The target is a DUF503 domain-containing protein from the Terrabacteria group.

Target sequence: MRGMVIGVSTATLRIAGARSLKDKRRVLKSVLTRLHNRFNVAAAEVGRHDSHQEAEVGIACVSTAGSHADQVLAAVMGFLEAEGEIELVDYHTELL

Starting nanobody, numbered sequentially along the chain: QVQLQESGGGLVQAGGSLRVSCAASGRSVILFAVAWFRQAPGKEREFLAAMGLSEKLYYGDSVRGRFTISRDYAKNSVDLQLDGLRPEDTAVYYCAAMGKPRDVLDEKNYNYWGQGTQVTVSS

Predicted starting complex, target first:
């Protein structure tokens, strides 16, 4: 598709301090809100909804260049790695 | 899948400086944690420095204050500036990358390795 690249990432998160699904949702809501405010991306919990200590988050961005999409998604992963209430356990990034 | 190629090694006098570069191809280097290691003949591989996903910098104790890791977006590379070189810094210098958020100090976590570049420091 000329002029458009879609970058996608999946991140697996552990919220070791969460003792309930309510705790997890509070932490995820905070992280996703800050992520949305800081980056021009779509993001949502896409897996592990029944776990109170784990979450799978999907992130997508639209760009005109693969290098720019990679830069945005790398910055998102760096943000997640630096967040104190969560642990980034795994991630995968690809261009569509 | 990323391929790494080191460059910039060579012969230098003690007290001198050298810059080694780790160029990545296939994928952007910013998607990986990247580290430099070195190995002298008959010795174990030694961790020197790493740059994590959050751009946090890590340095081994033997090189802290003398070596500086940095990223060059235009070259798609991670470079190591070697200052204050000593004969004991003589080694093959290796670049490595990992695509998982694992301990950057543990060489076993790195999945992609360059072929190495020789640095020789004469007295």
């Amino acid at each position: 598709m000329r002029g458009m690249v879609i970058g996608v990432s999946t991140a697996t998160l552990r919220i070791a301090g969460a003792r309930s699904l309510k705790d997890k949702r509070r932490v995820l809501k905070s992280v996703l809100t800050r992520l949305h405010n800081r980056f021009n991306v779509a993001a949502a919990e896409v897996g592990r909804h029944d776990s109170h200590q784990e979450a799978e988050v999907g992130i997508a961005c639209v760009s005109t260049a693969g290098s720019h999409a990679d830069q945005v998604l790398a910055a998102v992963m760096g943000f997640l790695e630096a967040e104190g209430e969560i642990e980034l356990v795994d991630y995968h990034t690809e261009l569509l | 899948q990323v391929q790494l190629q080191e460059s910039g090694g060579g012969l230098v006098q003690a007290g001198g400086s050298l810059r080694v570069s780790c160029a990545a191809s296939g994928r952007s280097v910013i998607l990986f944690a990247v580290a430099w290691f070195r190995q002298a003949p008959g010795k174990e591989r030694e961790f020197l420095a790493a740059m994590g996903l959050s751009e946090k910098l890590y340095y081994g104790d033997s090189v802290r204050g003398r070596f500086t890791i940095s990223r060059d977006y235009a070259k798609n590379s991670v470079d190591l500036q070697l200052d204050g070189l000593r004969p004991e810094d003589t080694a093959v210098y290796y670049c490595a990358a990992m695509g998982k958020p694992r301990d950057v100090l543990d060489e076993k976590n790195y999945n992609y390795w360059g072929q190495g570049t020789q640095v020789t420091v004469s007295s």

All structures and binding effects here are computed rather than measured, and they may be mistaken.

## R27H, S54M and R102Y

Are the nanobody mutations R27H, S54M and R102Y together beneficial, detrimental or neutral? They are predicted to be highly detrimental.

In the starting design, Arg27 in CDR1 and Arg102 in CDR3 hydrogen-bond to the backbone of the target's Thr93 and Val89, respectively. Ser54 in CDR2 rests against target Gly78, and its backbone bonds to Glu81. The variant cannot be placed reliably on the target. Shorter replacements may fail to reach the backbone, or methionine may crowd the helix, but these effects cannot be separated.

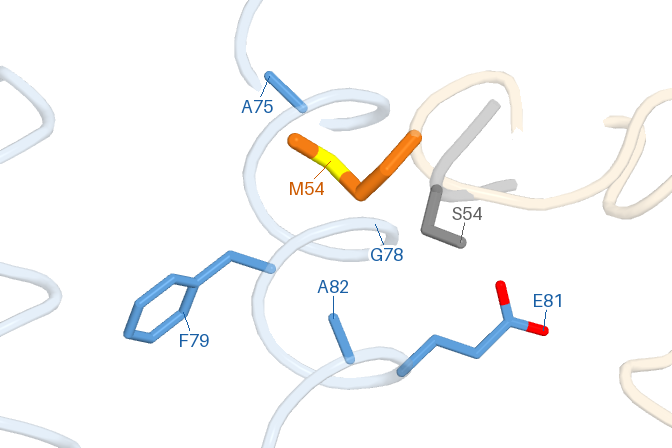
S54M overlaid on the earlier design's pose near target Gly78 and Glu81, with the old side chain gray, the new one orange and target residues blue. Only one of the repeated predictions is pictured each time, with dashes for its possible hydrogen bonds; the description keeps to bonds found in a majority of the models.

## G99L

What's the binding verdict on G99L? It is unfavorable, with weaker binding predicted than for the starting design.

Gly99 in CDR3 only grazes the target's Tyr91. Leucine adds bulk and restricts the backbone, and the modelled binding position becomes uncertain. So faint an original contact does little to explain the loss.

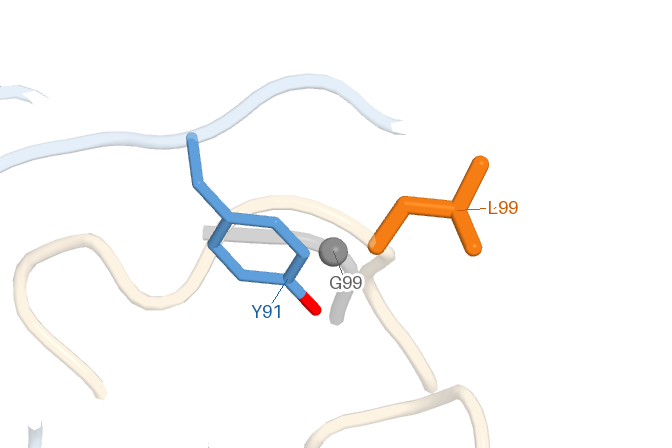
G99L beside the target's Tyr91.

## G52R, L105D and N111D

What should we expect G52R, L105D and N111D to do to binding? They probably strengthen it greatly, and this variant becomes the running best.

Gly52 in CDR2 hardly reaches Glu81 on the target's helix, whereas Arg52 lies against it and forms a salt bridge. The binder's Ser54 also gains a hydrogen bond to Glu81, while Leu53 stops packing against it. CDR3 positions 105 and 111 make no lasting contact before or after. Pairing a positive side chain with the glutamate is a plausible source of the gain, though no variant tests it alone.

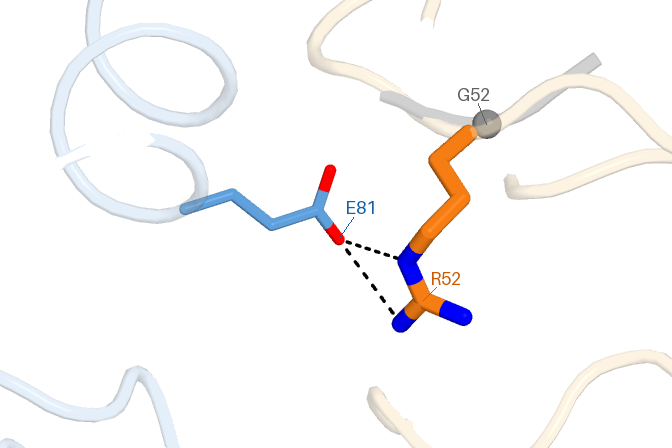
G52R beside the target's Glu81.

## L31T, K100E and P101A

Should L31T, K100E and P101A go into an affinity-maturation round? No, they are predicted to undermine binding severely.

In the running best, Leu31 in CDR1 contacts the target's Ala74 and Thr93, with a backbone hydrogen bond to Tyr91. In CDR3, Lys100 leans on target Asp90, and Pro101 covers the strand from Leu88 to Tyr91. The variant has no dependable docking position. Threonine and alanine offer less nonpolar surface, and glutamate could repel Asp90, so any of them may contribute.

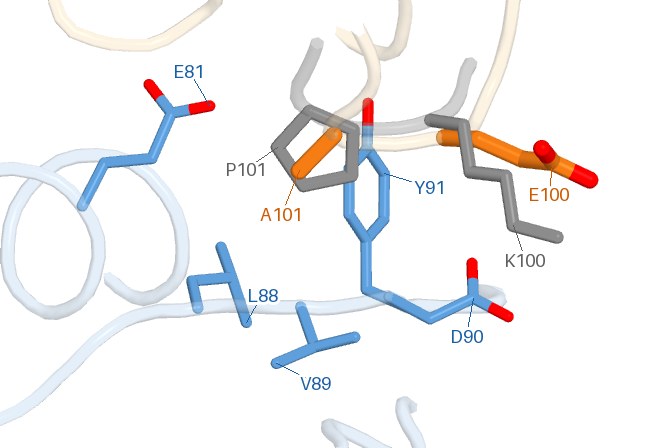
P101A and K100E with the target's Glu81 and Leu88 through Tyr91.

## L57A

Does L57A count as beneficial, detrimental or neutral? It is predicted to be beneficial, and it joins the running best.

Neither leucine nor alanine at this CDR2 position touches the target consistently. Elsewhere, the binder's Pro101 loses its contact with target Asp90. The contacts do not explain the improvement, which may be an indirect effect on the loop.

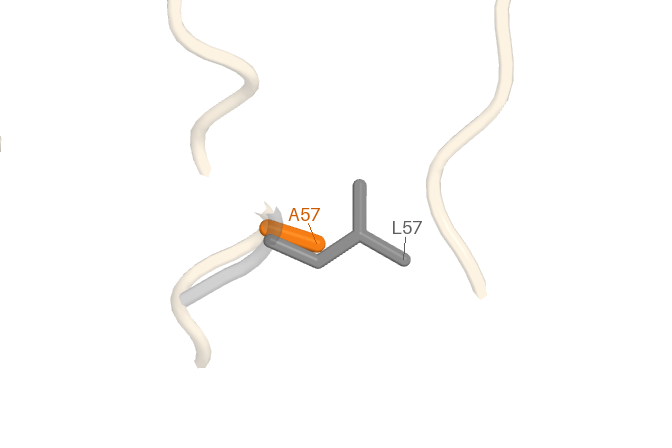
L57A, with no target residue near enough to draw.

## R102S

What's the verdict on R102S? It is unfavorable, with computed binding weaker than that of the running best.

By this stage, Arg102 in CDR3 has no persistent target contact, and serine makes none either. The binder's Pro101 even regains its contact with target Asp90. The contacts leave the loss unexplained, though arginine might support the loop or add useful positive charge near this acidic surface.

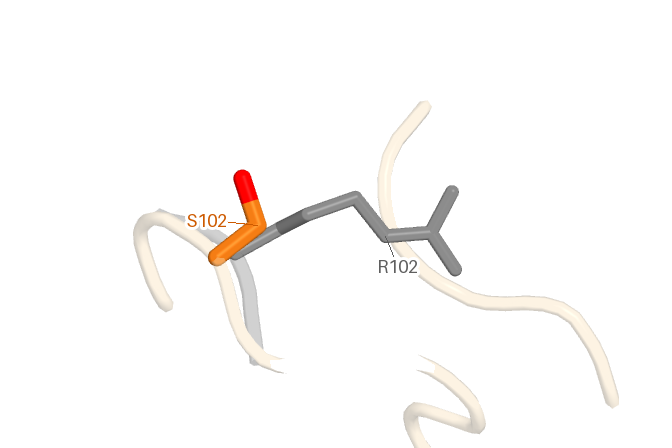
R102S, with no target residue close enough to show.

## G99L on the updated design

What would G99L do to binding in the current running best? Probably nothing, according to the prediction, and Gly99 stays.

Glycine and leucine both just brush the target's Asp90 and Tyr91, and the binder's Ser28 gains a hydrogen bond to target Asp70. The same mutation scored poorly in the starting design, so its effect seems to depend on the surrounding sequence.

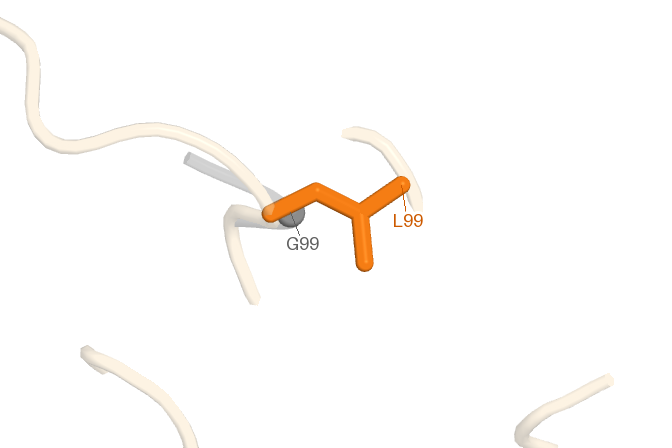
G99L, with no target residue within drawing range.

## L53Y

Does L53Y belong in an affinity-maturation round? No, it is computed to weaken binding sharply.

Leu53 in CDR2 nestles among the target's Met77, Glu81 and Tyr91, where helix meets strand, and its backbone hydrogen-bonds to Glu81. With tyrosine, the prediction settles on no clear arrangement. A long, rigid ring probably fits poorly in a space that suits a compact, branched side chain.

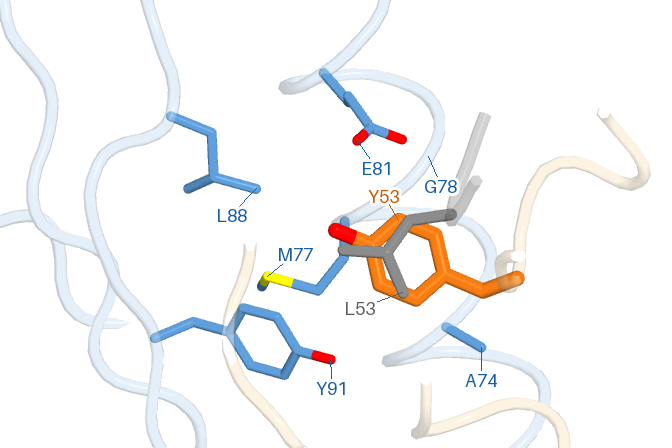
L53Y among target residues including Met77, Glu81, Leu88 and Tyr91.

## Y58D, G99P and K100R

Would you call Y58D, G99P and K100R beneficial, detrimental or neutral? The predicted effect is strongly detrimental.

Tyr58 in CDR2 has no regular target contact, Gly99 skims the target's Asp90 and Tyr91, and Lys100 rests on Asp90. The variant's placement is unreliable. Arginine preserves the positive charge, but proline could distort CDR3 and losing tyrosine could unsettle CDR2. None can be singled out.

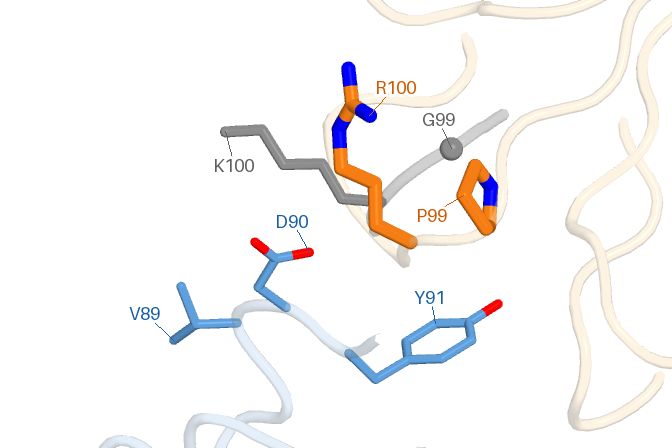
K100R and G99P near the target's Val89, Asp90 and Tyr91.

## L31F, G99N and D103S

How does the verdict fall on L31F, G99N and D103S? It is very unfavorable, with much weaker binding predicted.

Leu31 now reaches between the target's helix, at Asp70 and Ala74, and its strand, at Thr93. In CDR3, Gly99 is marginal to the interface and Asp103 makes no stable contact. No convincing complex emerges for the variant. Phenylalanine stays nonpolar but may be the wrong shape, although the CDR3 mutations could also be responsible.

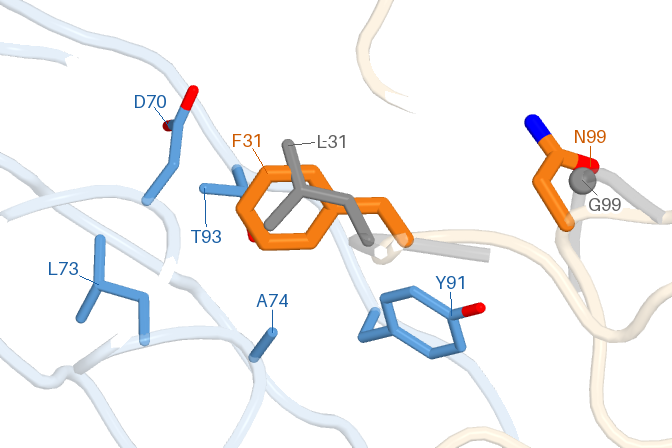
L31F and G99N with target residues including Asp70, Ala74, Tyr91 and Thr93.

## I30D, L31Y and G99D

What are I30D, L31Y and G99D expected to do to binding? They probably weaken it a great deal.

Ile30 in CDR1 sits against the target's Gln71 and Ala74, next to the binder's Leu31. The variant's binding geometry is unresolved. It trades both aliphatic side chains for a charge and a bulky ring, and brings aspartates near the target's Asp70 and Asp90. Poor packing and repulsion are both plausible causes.

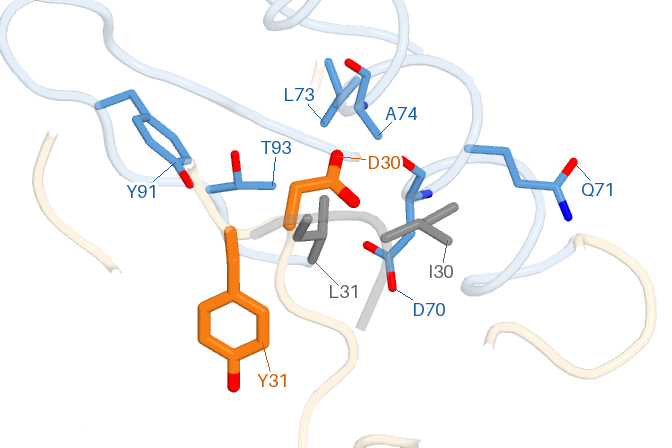
L31Y and I30D overlaid on the earlier design's pose, near target Asp70, Gln71, Ala74 and Thr93.

## S28R

Should S28R be taken into affinity maturation? No, in the model it seems to undermine binding.

Ser28 in CDR1 touches the target's Asp70. Arginine touches it too, but forms no salt bridge despite the opposite charges. The contacts give no clear reason for the loss, though a long side chain may be costly to accommodate without a new bond in return.

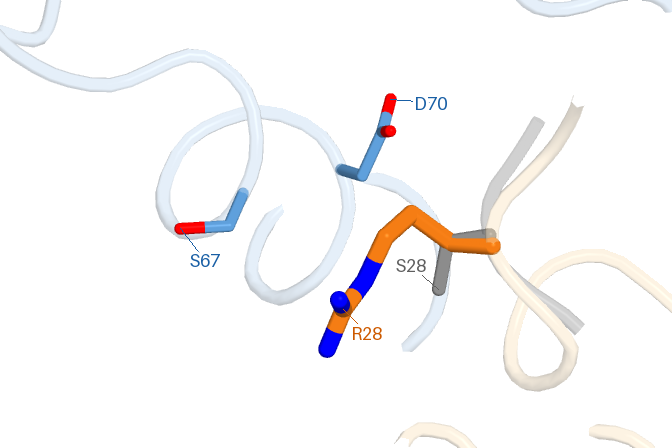
S28R near the target's Ser67 and Asp70.

## L53Y, S54L and K100H

Which word fits L53Y, S54L and K100H: beneficial, detrimental or neutral? Detrimental, and by a wide predicted margin.

The binder's Leu53 and Ser54 both bond through their backbones to target Glu81, while Lys100 meets target Asp90. The variant finds no well-defined position. L53Y alone already has a large predicted cost, so this says little about added bulk against target Gly78 or reduced charge beside Asp90.

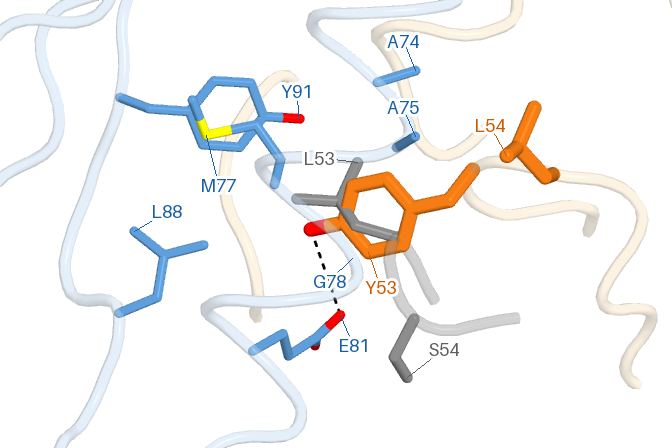
L53Y and S54L with target residues including Met77, Gly78, Glu81 and Tyr91.

## L31N, L53F and P101F

What's the binding verdict on L31N, L53F and P101F? It is unfavorable, with far weaker binding computed.

These mutations alter a nonpolar contact in every CDR: Leu31 on the target's Ala74 and Thr93, Leu53 on Met77 and Tyr91, and Pro101 on Leu88, Val89 and Tyr91. The model cannot dock the variant with any certainty. Asparagine's polarity or the bulk of either ring could be at fault.

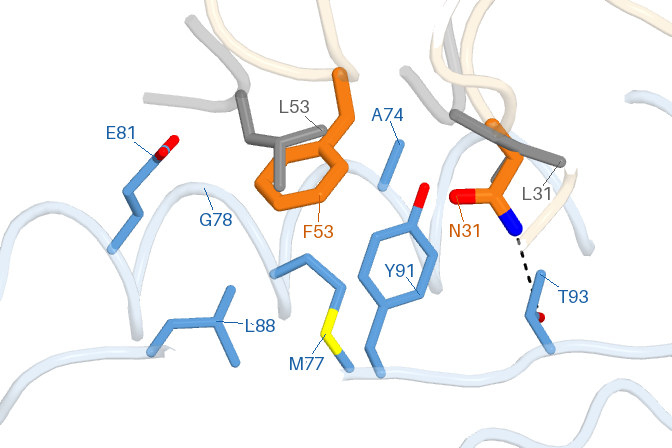
L53F and L31N near target residues including Ala74, Met77, Tyr91 and Thr93.

## S28R, S54W and P101I

What would you expect of S28R, S54W and P101I? They probably reduce binding substantially.

The binder's Ser28 and Ser54 lie against the target's helix at Asp70 and Gly78, and Pro101 lies against its strand. How the variant would sit is unclear. S28R is unfavorable alone, and the others may add to the cost: tryptophan needs far more room than serine, and isoleucine lacks proline's backbone constraint.

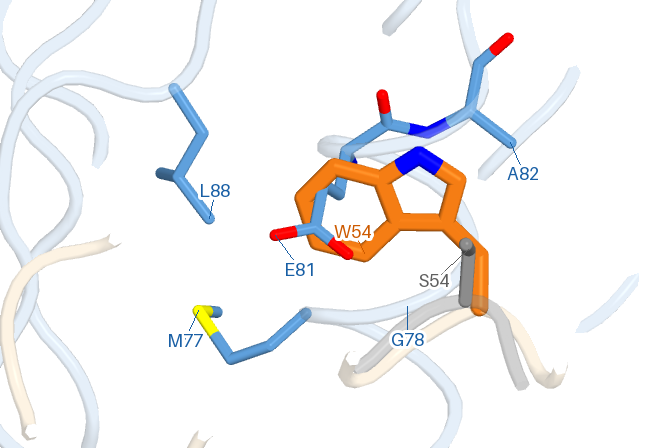
S54W overlaid on the earlier design's pose, near target Met77, Gly78, Glu81 and Ala82.

## L31H

Is L31H one for the affinity-maturation round? No, it is predicted to damage binding badly.

Histidine keeps leucine's contacts with the target's Asp70, Ala74 and Thr93 and the backbone bond to Tyr91, and adds a hydrogen bond to Asp70. The binder's Ile30 gains contact with Asp70, but Ser28 loses it, and Leu53 parts from target Met77. The extra bond apparently cannot make up for losing leucine's nonpolar, branched shape, a reading consistent with the other variants at this position.

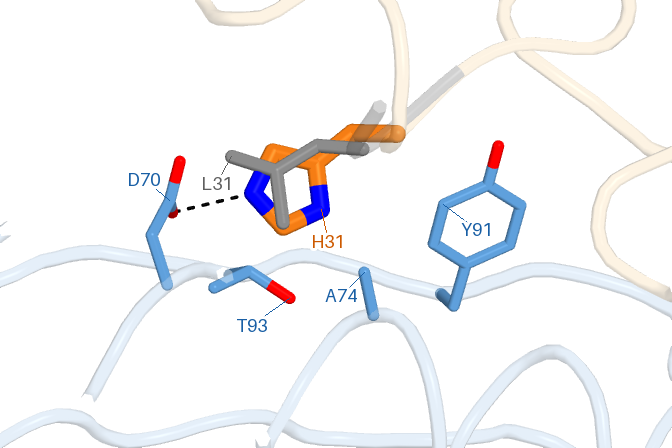
L31H with the target's Asp70, Ala74, Tyr91 and Thr93.

## L53M

Is L53M beneficial, detrimental or neutral? It is predicted to be markedly detrimental.

Methionine still contacts the target's Met77, Glu81 and Tyr91, but the backbone hydrogen bond to Glu81 disappears. The binder's Lys100 gains a salt bridge with target Asp90, and Pro101 touches Asp90 again, without offsetting the loss. Together with the aromatic replacements, this suggests that nonpolar character is not enough: leucine's shape may be what seats CDR2.

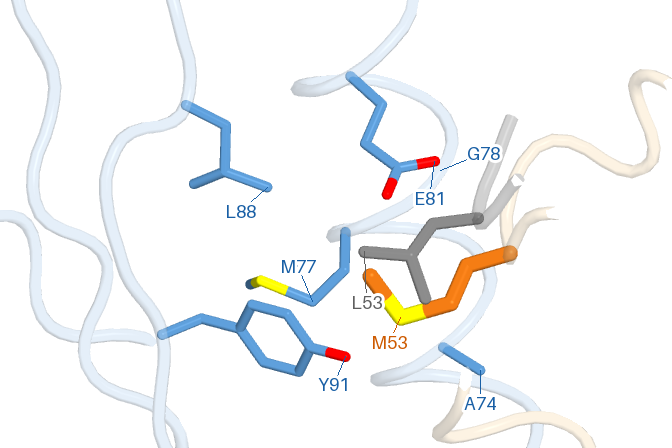
L53M among target residues including Met77, Glu81, Leu88 and Tyr91.

## The overall best design

The best design carries G52R, L57A, L105D and N111D. It is predicted to bind far better than the starting nanobody, with moderate confidence in the modelled interface.

Its sequence: QVQLQESGGGLVQAGGSLRVSCAASGRSVILFAVAWFRQAPGKEREFLAAMRLSEKAYYGDSVRGRFTISRDYAKNSVDLQLDGLRPEDTAVYYCAAMGKPRDVDDEKNYDYWGQGTQVTVSS

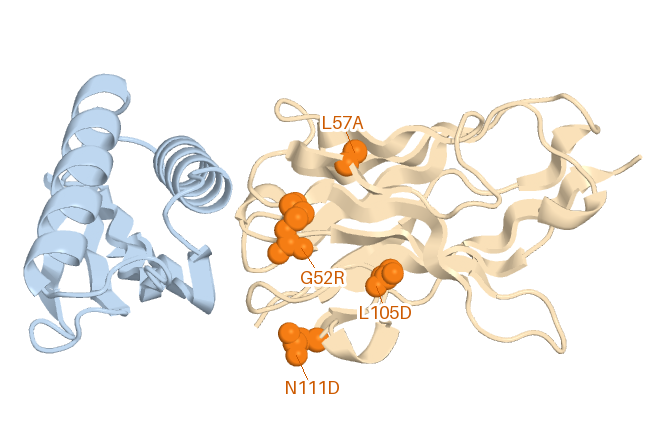
The whole final complex, with the target pale blue, the binder pale orange and side chains that differ from the start as orange spheres.

## What this target wants

The predictions favor a binder that spans the target's helix, from Asp70 to Glu81, and the nearby strand, from Leu88 to Thr93. The clearest preferences are for leucine at binder positions 31 and 53, each bridging helix and strand while making a backbone hydrogen bond. Ile30 and Pro101 supply further nonpolar contact, though neither is tested alone.

Around them, the favored design sets positive side chains against the target's acids: Arg27 at Asp70, Arg52 at Glu81 and Lys100 at Asp90. It keeps small serines at 28 and 54 against the helix. Away from direct contact, the predictions prefer alanine to leucine at 57 and arginine to serine at 102.

They disfavor rings or polar residues in place of either key leucine, methionine at 53 and arginine at 28. In these models, a new hydrogen bond or salt bridge does not repay the loss of either leucine.